# Fitting a minibinder to a mixed polar and nonpolar surface

A surface that mixes charged and polar helical residues with a loop rich in leucine, proline and tyrosine poses a chemical problem: a binder must cover the greasy parts without stranding polar groups away from water. Such a site lies on the methylmalonic aciduria and homocystinuria type D protein from Oscillatoriales, whose sequence here may be a single domain.

Target: MSDNITEVRSPDISIHPPTAFVAANLRRILPDWHSDDIWIVIFLQRSQFPLTTTNDIIEQEKNRLCDRFLEFAQPVAQQLNSQGWMTDIIYPPSGYPLLSQPGEINHSDALTVATSLNLSLQKGPCTIVIHPQWGTAVYPSVLISSAPPDEINKAIDFAGYRVAPTHKPHR

The starting binder has 72 residues and presents two helices and their connecting loop: VDRERDREYLERFERNAERMVERIARAAIEYFKNNPHGYPPSDDPRAAASRFMRRFLKTLARIRESLLRRLR

Folding the sequences together gives this model.
């Protein structure tokens, strides 16, 4: 009964085709990318608190979740780039890529996640994803790669993570 | 072979980091100019943007160190 309150939660990781917005705006987000065959890796985390307010506690929680995403994204991106697949990490606080030339617009992690997972958005000064089980206690983050889904999955496995079974692209 | 791609990756990262810092710094300044009651509250958008940028620069430094470690 109480054993799930203090549990460190595993992220929900899934691989998706680009959304219509990302596909139409790829060069505006990632201007030096030459491939339209890209895949979106969603790294979805439950936060300890709803992420709807702005205070020190919420900002510390967002920073913690961002650091956890980067622990995942950095080795995955490095492996895929070392293999010759253009891969980038969208920095969640800014929506700009960490490794490629930044474009004229940033990327909205919330919009991409909500579209790919068919979730609702709460509009406002910040766009917030609404999860059916977690409410607004959800932190979206995204890695973008030109690698085929099988190679992305291998890089995720090698980094010590696991793609969620319901979103595996080859089942 | 893999070492050469890792070196190219580091060089690309460093080449783009300056552009990225400039773009994000400008975006942060513009955000705090338009949201004076945002978090953290500030009368000085440049100071607020500086605090935001400190965390981003730490992130870039961590990535760079990881890339350098791989080249050892």
């Amino acid at each position: 009964m109480s054993d799930n309150i203090t549990e460190v939660r595993s992220p929900d990781i899934s691989i998706h085709p680009p959304t219509a917005f990302v596909a139409a705006n790829l060069r505006r987000i990632l201007p030096d990318w030459h491939s339209d065959d890209i895949w979106i890796v969603i790294f979805l985390q439950r936060s300890q608190f709803p992420l709807t307010t702005t205070n020190d506690i919420i900002e510390q929680e967002k920073n913690r979740l961002c650091d956890r995403f980067l622990e995942f994204a950095q080795p995955v991106a490095q492996q895929l780039n070392s293999q010759g697949w253009m891969t980038d990490i969208i920095y969640p606080p800014s929506g700009y890529p960490l490794l490629s030339q930044p474009g004229e617009i940033n990327h909205s992690d919330a919009l991409t996640v909500a579209t790919s997972l068919n979730l609702s958005l709460q509009k406002g000064p910040c766009t917030i994803v609404i999860h059916p089980q977690w409410g607004t206690a959800v932190y979206p983050s995204v890695l973008i790669s030109s690698a085929p889904p099988d190679e992305i999955n291998k890089a995720i496995d090698f980094a010590g993570y696991r793609v969620a079974p319901t979103h595996k692209p080859h089942r | 072979v893999d070492r050469e791609r890792d070196r190219e990756y580091l060089e690309r990262f460093e080449r783009n980091a300056e552009r990225m810092v400039e773009r994000i710094a400008r975006a942060a300044i513009e955000y705090f100019k338009n949201n004076p009651h945002g978090y953290p509250p500030s009368d000085d958008p440049r100071a607020a943007a500086s605090r935001f940028m400190r965390r981003f620069l730490k992130t870039l430094a961590r990535i760079r160190e990881s890339l350098l470690r791989r080249l050892r």

All structures and binding outcomes here are computed, not measured. Each step makes replacements in the incumbent, the best binder so far, and is judged against it.

## Step 1: N16E

How does N16E alter the interaction with the target?

The predicted interaction is greatly diminished. Binder N16, in helix 1, hydrogen-bonds to the backbone of target L99 and rests against target Q101, whereas the variant cannot be placed reliably. Glutamate adds charge and lacks asparagine's side-chain donor, so it plausibly suits this backbone poorly.

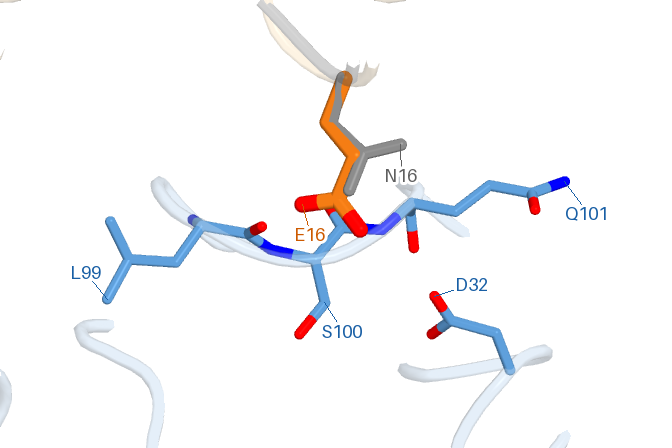
N16E is overlaid on the earlier pose near target L99, S100 and Q101, with the old side chain gray, the new one orange and target residues blue. Dashes in these pictures mark polar contacts in a single prediction; only those that persist from model to model count as bonds in the text.

## Step 2: F13L

True or false: F13L strengthens binding.

False; predicted binding gets weaker. Binder F13, in helix 1, lies against target L99, and with leucine the pose becomes uncertain. Both side chains are hydrophobic, which suggests that the ring's size or shape matters.

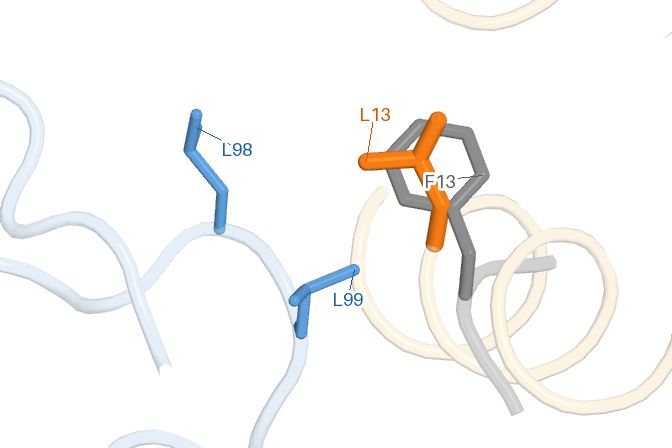
F13L is shown beside target L98 and L99.

## Step 3: R5Y/Y9E/M20V/R23M

Is R5Y/Y9E/M20V/R23M likely to make the binder stickier?

No, likely far less sticky. In helix 1, R5 meets target S82, Y9 meets target Q78, N81 and L99, and M20 meets target L98. Binder R23 covers target Y96 and P102 and hydrogen-bonds to the target's G103 backbone, a bond methionine cannot readily make. No dependable pose remains, and no single replacement can be blamed.

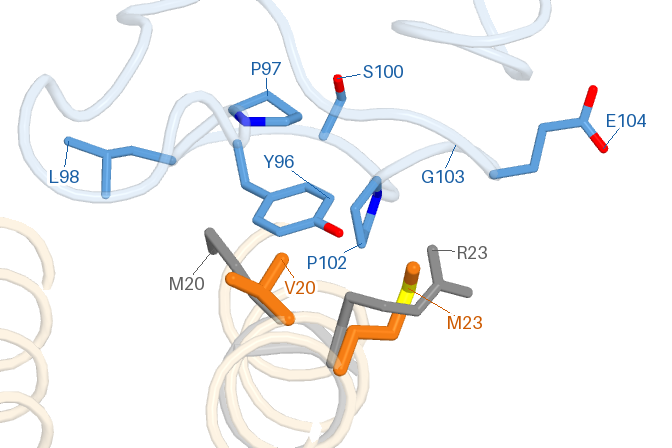
M20V and R23M are shown near target Y96, L98, P102 and G103.

## Step 4: Y39F

Which binds more tightly, the Y39F variant or the incumbent?

Neither; they look equivalent in the model. Without its hydroxyl, this loop residue extends its contact from target N55 to target T54, D56 and E59 as well. Meanwhile, binder R55 loses its hydrogen bond to the target's N63 backbone and its salt bridge with target D67. The gains and losses may cancel.

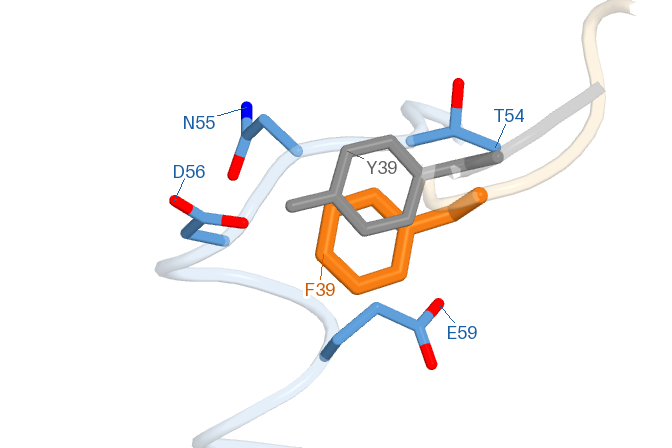
Y39F is shown with target T54, N55, D56 and E59.

## Step 5: F13K

What is the likely effect of F13K?

Likely a large loss in binding. The ring that covers target L99 gives way to a flexible, charged chain, and no trustworthy pose emerges. Together with the milder loss for leucine, this suggests a need for broad nonpolar cover.

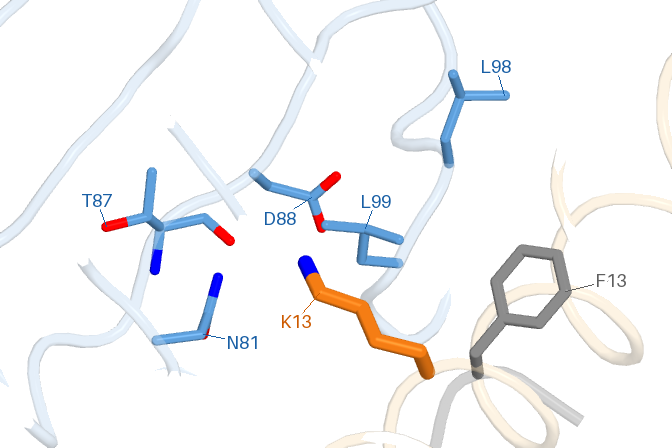
F13K is overlaid on the earlier pose near target N81, D88, L98 and L99.

## Step 6: R12Y

How does R12Y alter the interaction?

The modelled interaction is sharply diminished. Binder R12, in helix 1, only grazes target D32, N81, M86, L99 and S100, yet tyrosine leaves the pose unresolved. Such light contacts do not explain the loss, though a positive charge near target D32 may matter.

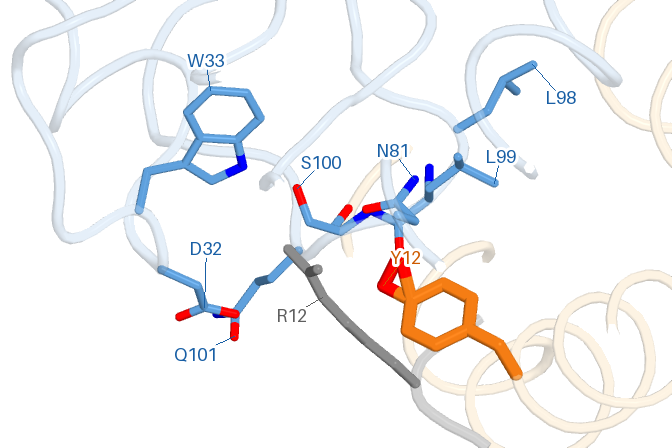
R12Y is shown near target D32, N81, L99 and S100.

## Step 7: R19H

True or false: R19H strengthens binding.

False; predicted binding is essentially unchanged. In helix 1, the arginine brushes target Q101, and the histidine brushes target P102 instead. Trading one marginal contact for another appears to matter little.

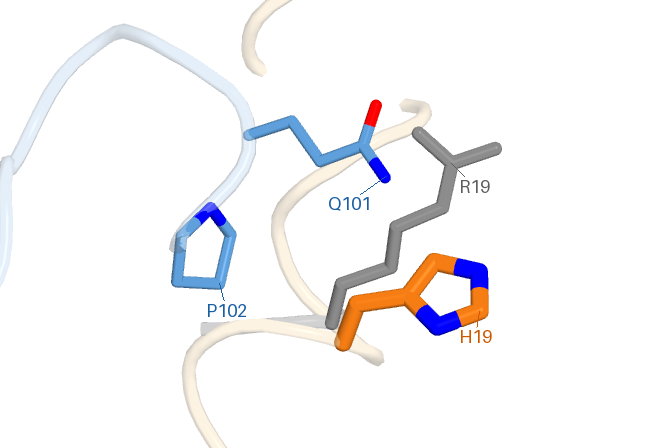
R19H is shown beside target Q101 and P102.

## Step 8: D2E

Is D2E likely to make the binder stickier?

No, likely unchanged. Either acid at the start of helix 1 only skims target S82. Elsewhere, binder N16 gains packing against target L99 while binder M20 slips off target L98, with no evident net benefit.

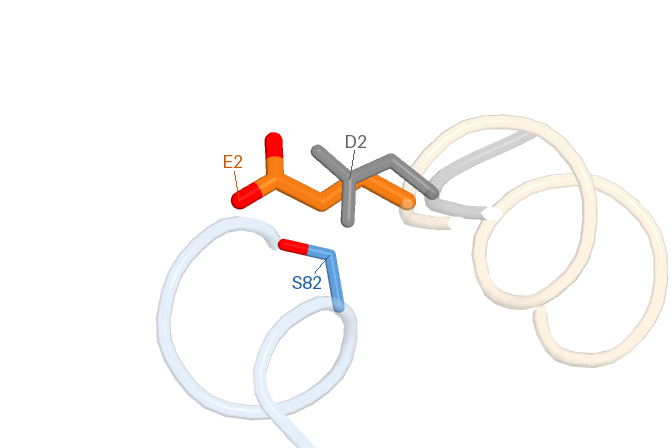
D2E is shown next to target S82.

## Step 9: N16T/Y39N/R55H/R70H

Which binds more tightly, the N16T/Y39N/R55H/R70H variant or the incumbent?

The incumbent is predicted to, by a wide margin, and the variant has no reliable placement. The replacements put at risk N16's bond to the target's L99 backbone, Y39's contact with target N55 and R70's with target Q78. In helix 2, R55 hydrogen-bonds to target N63 and pairs with target D67, roles that a shorter, mostly neutral histidine would struggle to fill. The individual costs cannot be separated.

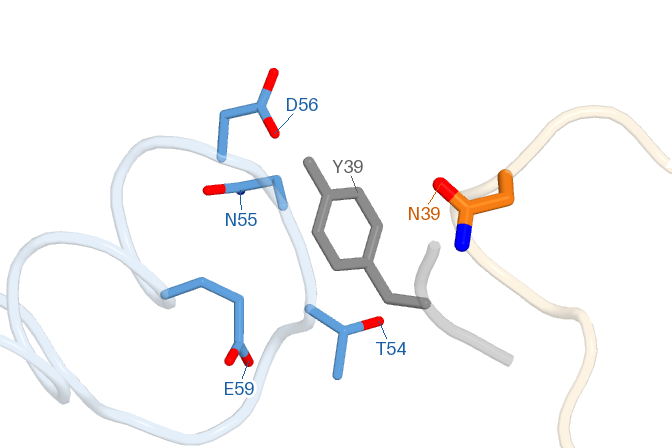
Y39N is overlaid on the earlier pose near target T54, N55, D56 and E59.

## Step 10: R70T

What is the likely effect of R70T?

Likely no real change in binding. Near the end of helix 2, arginine leans on target Q78, while threonine hydrogen-bonds to it. The two interactions seem to be of similar value.

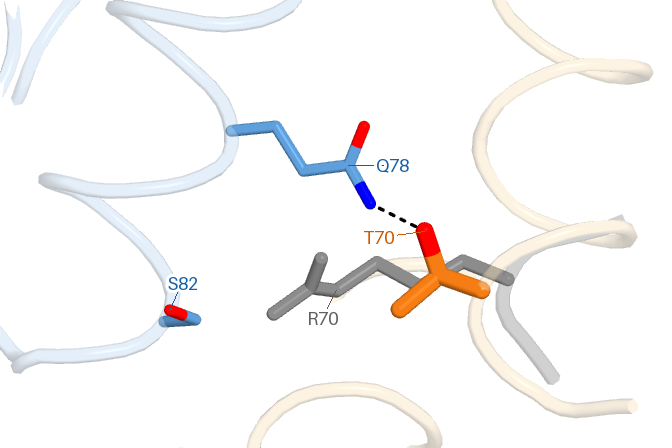
R70T is shown with target Q78 and S82.

## Step 11: R5Q/F52W/L60A/I63V

How does R5Q/F52W/L60A/I63V alter the interaction?

The computed interaction is much diminished, with no firm pose. Binder R5 touches target S82. In helix 2, F52 sits on target P93, L60 grazes target L98, and I63 contacts target L98 and Q74, bonding to the latter through its backbone. Enlarging one hydrophobic side chain while shrinking two may spoil the fit, but none is tested alone.

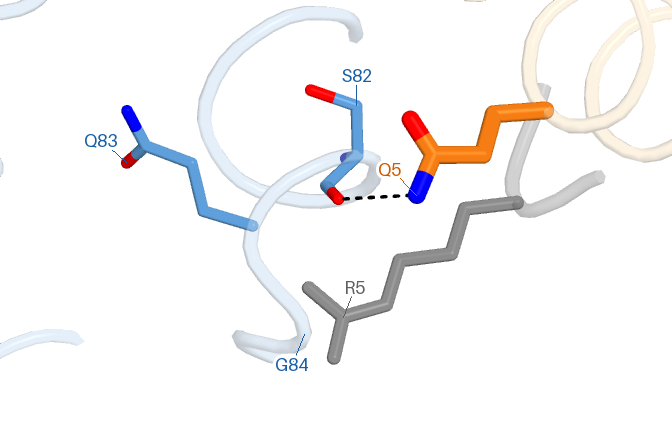
R5Q is shown near target S82, Q83 and G84.

## Step 12: M20A/R23F/F56I/L60F

True or false: M20A/R23F/F56I/L60F strengthens binding.

False; binding is expected to weaken, and the pose is doubtful. Binder M20, F56 and, faintly, L60 surround target L98, with F56 also meeting target Y91. The replacements reshape this cluster and remove the arginine that bonds to the target's G103 backbone. Either change could contribute.

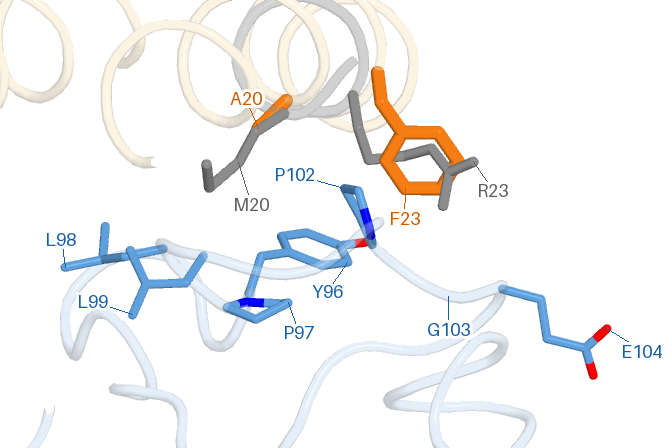
R23F and M20A are shown near target Y96, L98, P102 and G103.

## Step 13: F13Q/Y39W/F56W/I63V

Is F13Q/Y39W/F56W/I63V likely to make the binder stickier?

No, likely much less sticky, and its position on the target is uncertain. Glutamine takes away the ring on target L99, consistent with the earlier losses at binder position 13. However, larger rings also replace those at target N55 and at target Y91 and L98, and valine shortens the side chain at target Q74 and L98, so the cause remains open.

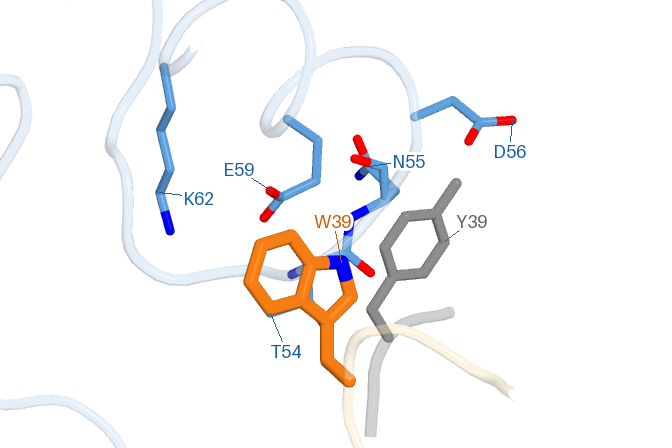
Y39W is overlaid on the earlier pose near target T54, N55, D56, E59 and K62.

## Step 14: F52K/F56R/L60R/S66N

Which binds more tightly, the F52K/F56R/L60R/S66N variant or the incumbent?

The incumbent does in the prediction, and the variant finds no convincing pose. Three positive charges replace helix 2 hydrophobes facing target P93, Y91 and L98, probably a poor match for that patch. S66N also alters a hydrogen-bond partner of target Q74, so charge is not the only suspect.

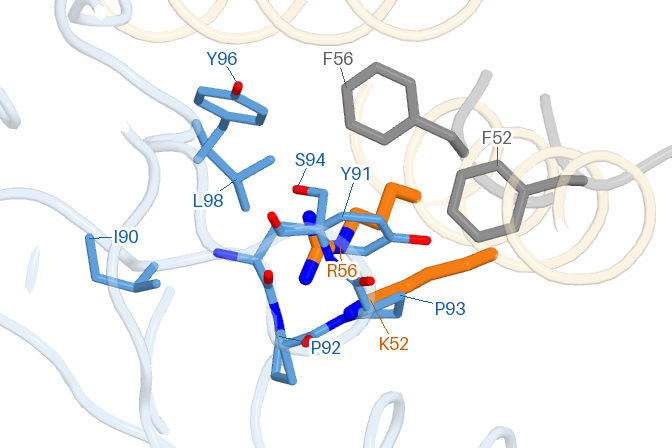
F52K and F56R are overlaid on the earlier pose near target Y91, P93, Y96 and L98.

## Step 15: Y9N/M20I/H37R/Y39F

What is the likely effect of Y9N/M20I/H37R/Y39F?

Likely a large gain in binding, and this variant replaces the starting design as incumbent. Binder N9 gives up tyrosine's contacts with target Q78 and L99 but stays against target N81 and hydrogen-bonds to its backbone. Binder I20 keeps target L98 and adds target P102. In the binder's loop, position 37 makes no steady contact before or after, and F39 leaves target N55 and only grazes target T54.

Elsewhere, binder R5 gains target Q83, binder T59 gains target L70, and binder L67 loses target Q78. The new backbone bond and wider nonpolar contact are plausible causes, since Y39F alone is neutral, but neither is isolated.

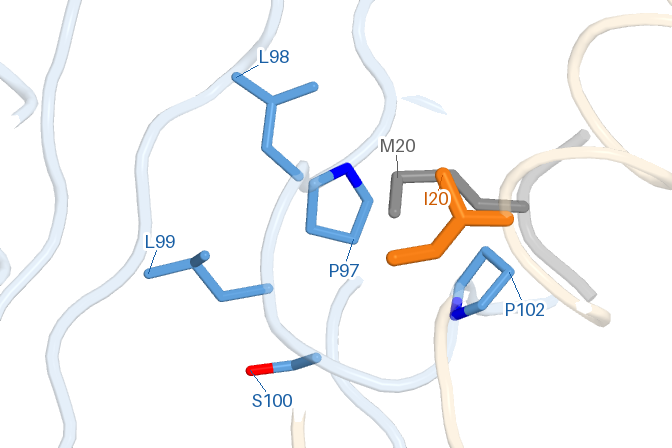
M20I is shown with target P97, L98, L99, S100 and P102.

## Step 16: I24N

How does I24N alter the interaction?

The predicted interaction is enhanced, and I24N is carried forward into the new incumbent. In helix 1, isoleucine rests against target S94 and Y96, whereas asparagine hydrogen-bonds to S94. A polar partner for the serine appears to be worth more than the lost packing.

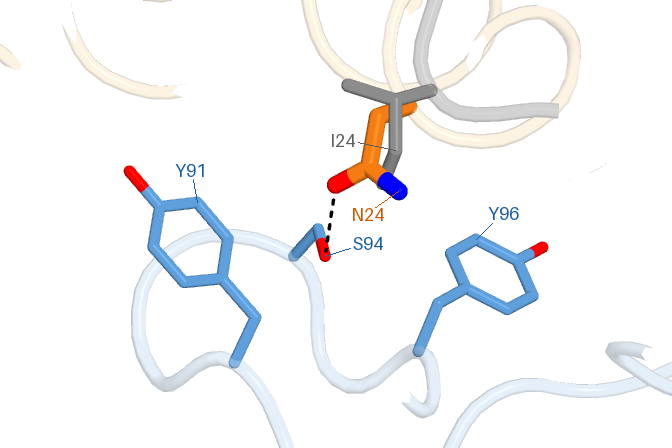
I24N is shown with target Y91, S94 and Y96.

## Step 17: D6L

True or false: D6L strengthens binding.

False; modelled binding gets weaker. Binder D6, early in helix 1, hydrogen-bonds to target S82, which leucine can only lean against. The pose shifts: binder V1 reaches target Q83 and binder R12 forms a salt bridge with target D32, but binder R5 loses target S82, Q83 and G84. Those gains apparently fail to repay the lost bond and packing.

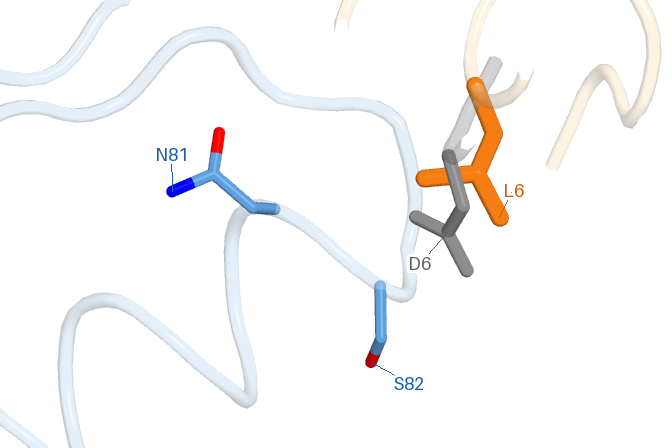
D6L is shown near target N81 and S82, with the old binder overlaid on the new pose.

## What this target asks of a binder

The best design comes from step 16 and carries Y9N/M20I/I24N/H37R/Y39F. It is predicted to bind far better than the starting design, with a confidently modelled interface.

Final binder: VDRERDRENLERFERNAERIVERNARAAIEYFKNNPRGFPPSDDPRAAASRFMRRFLKTLARIRESLLRRLR

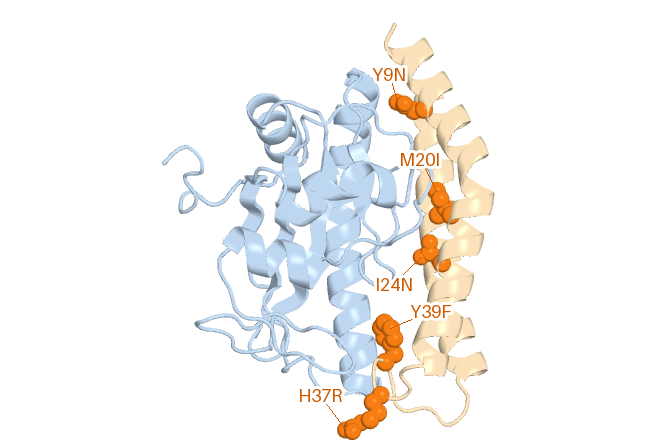
The final complex is shown with the target pale blue, the binder pale orange and side chains that differ from the start as orange spheres.

The predictions favor nonpolar cover for the target's hydrophobic loop. Binder F13 on target L99 has the most direct support. Binder I20, F56 and I63 gather around target L98, and binder F52 covers target P93, though these positions change only in combinations.

Around that patch, the predictions favor matched polar partners: binder D6 for target S82, N16 for the target's L99 backbone, and N24 for target S94. Binder R12, which bonds to target S100 in the final model, is also best kept. With less direct evidence, so are N9 at the target's N81 backbone, R23 at its G103 backbone, and R55 at its N63 and D67.

Binder positions 2, 19, 39 and 70 tolerate the single replacements tried. The predictions argue against losing the ring at 13, putting an acid at 16, using tyrosine at 12 or leucine at 6, and, more tentatively, charging the hydrophobic face of helix 2.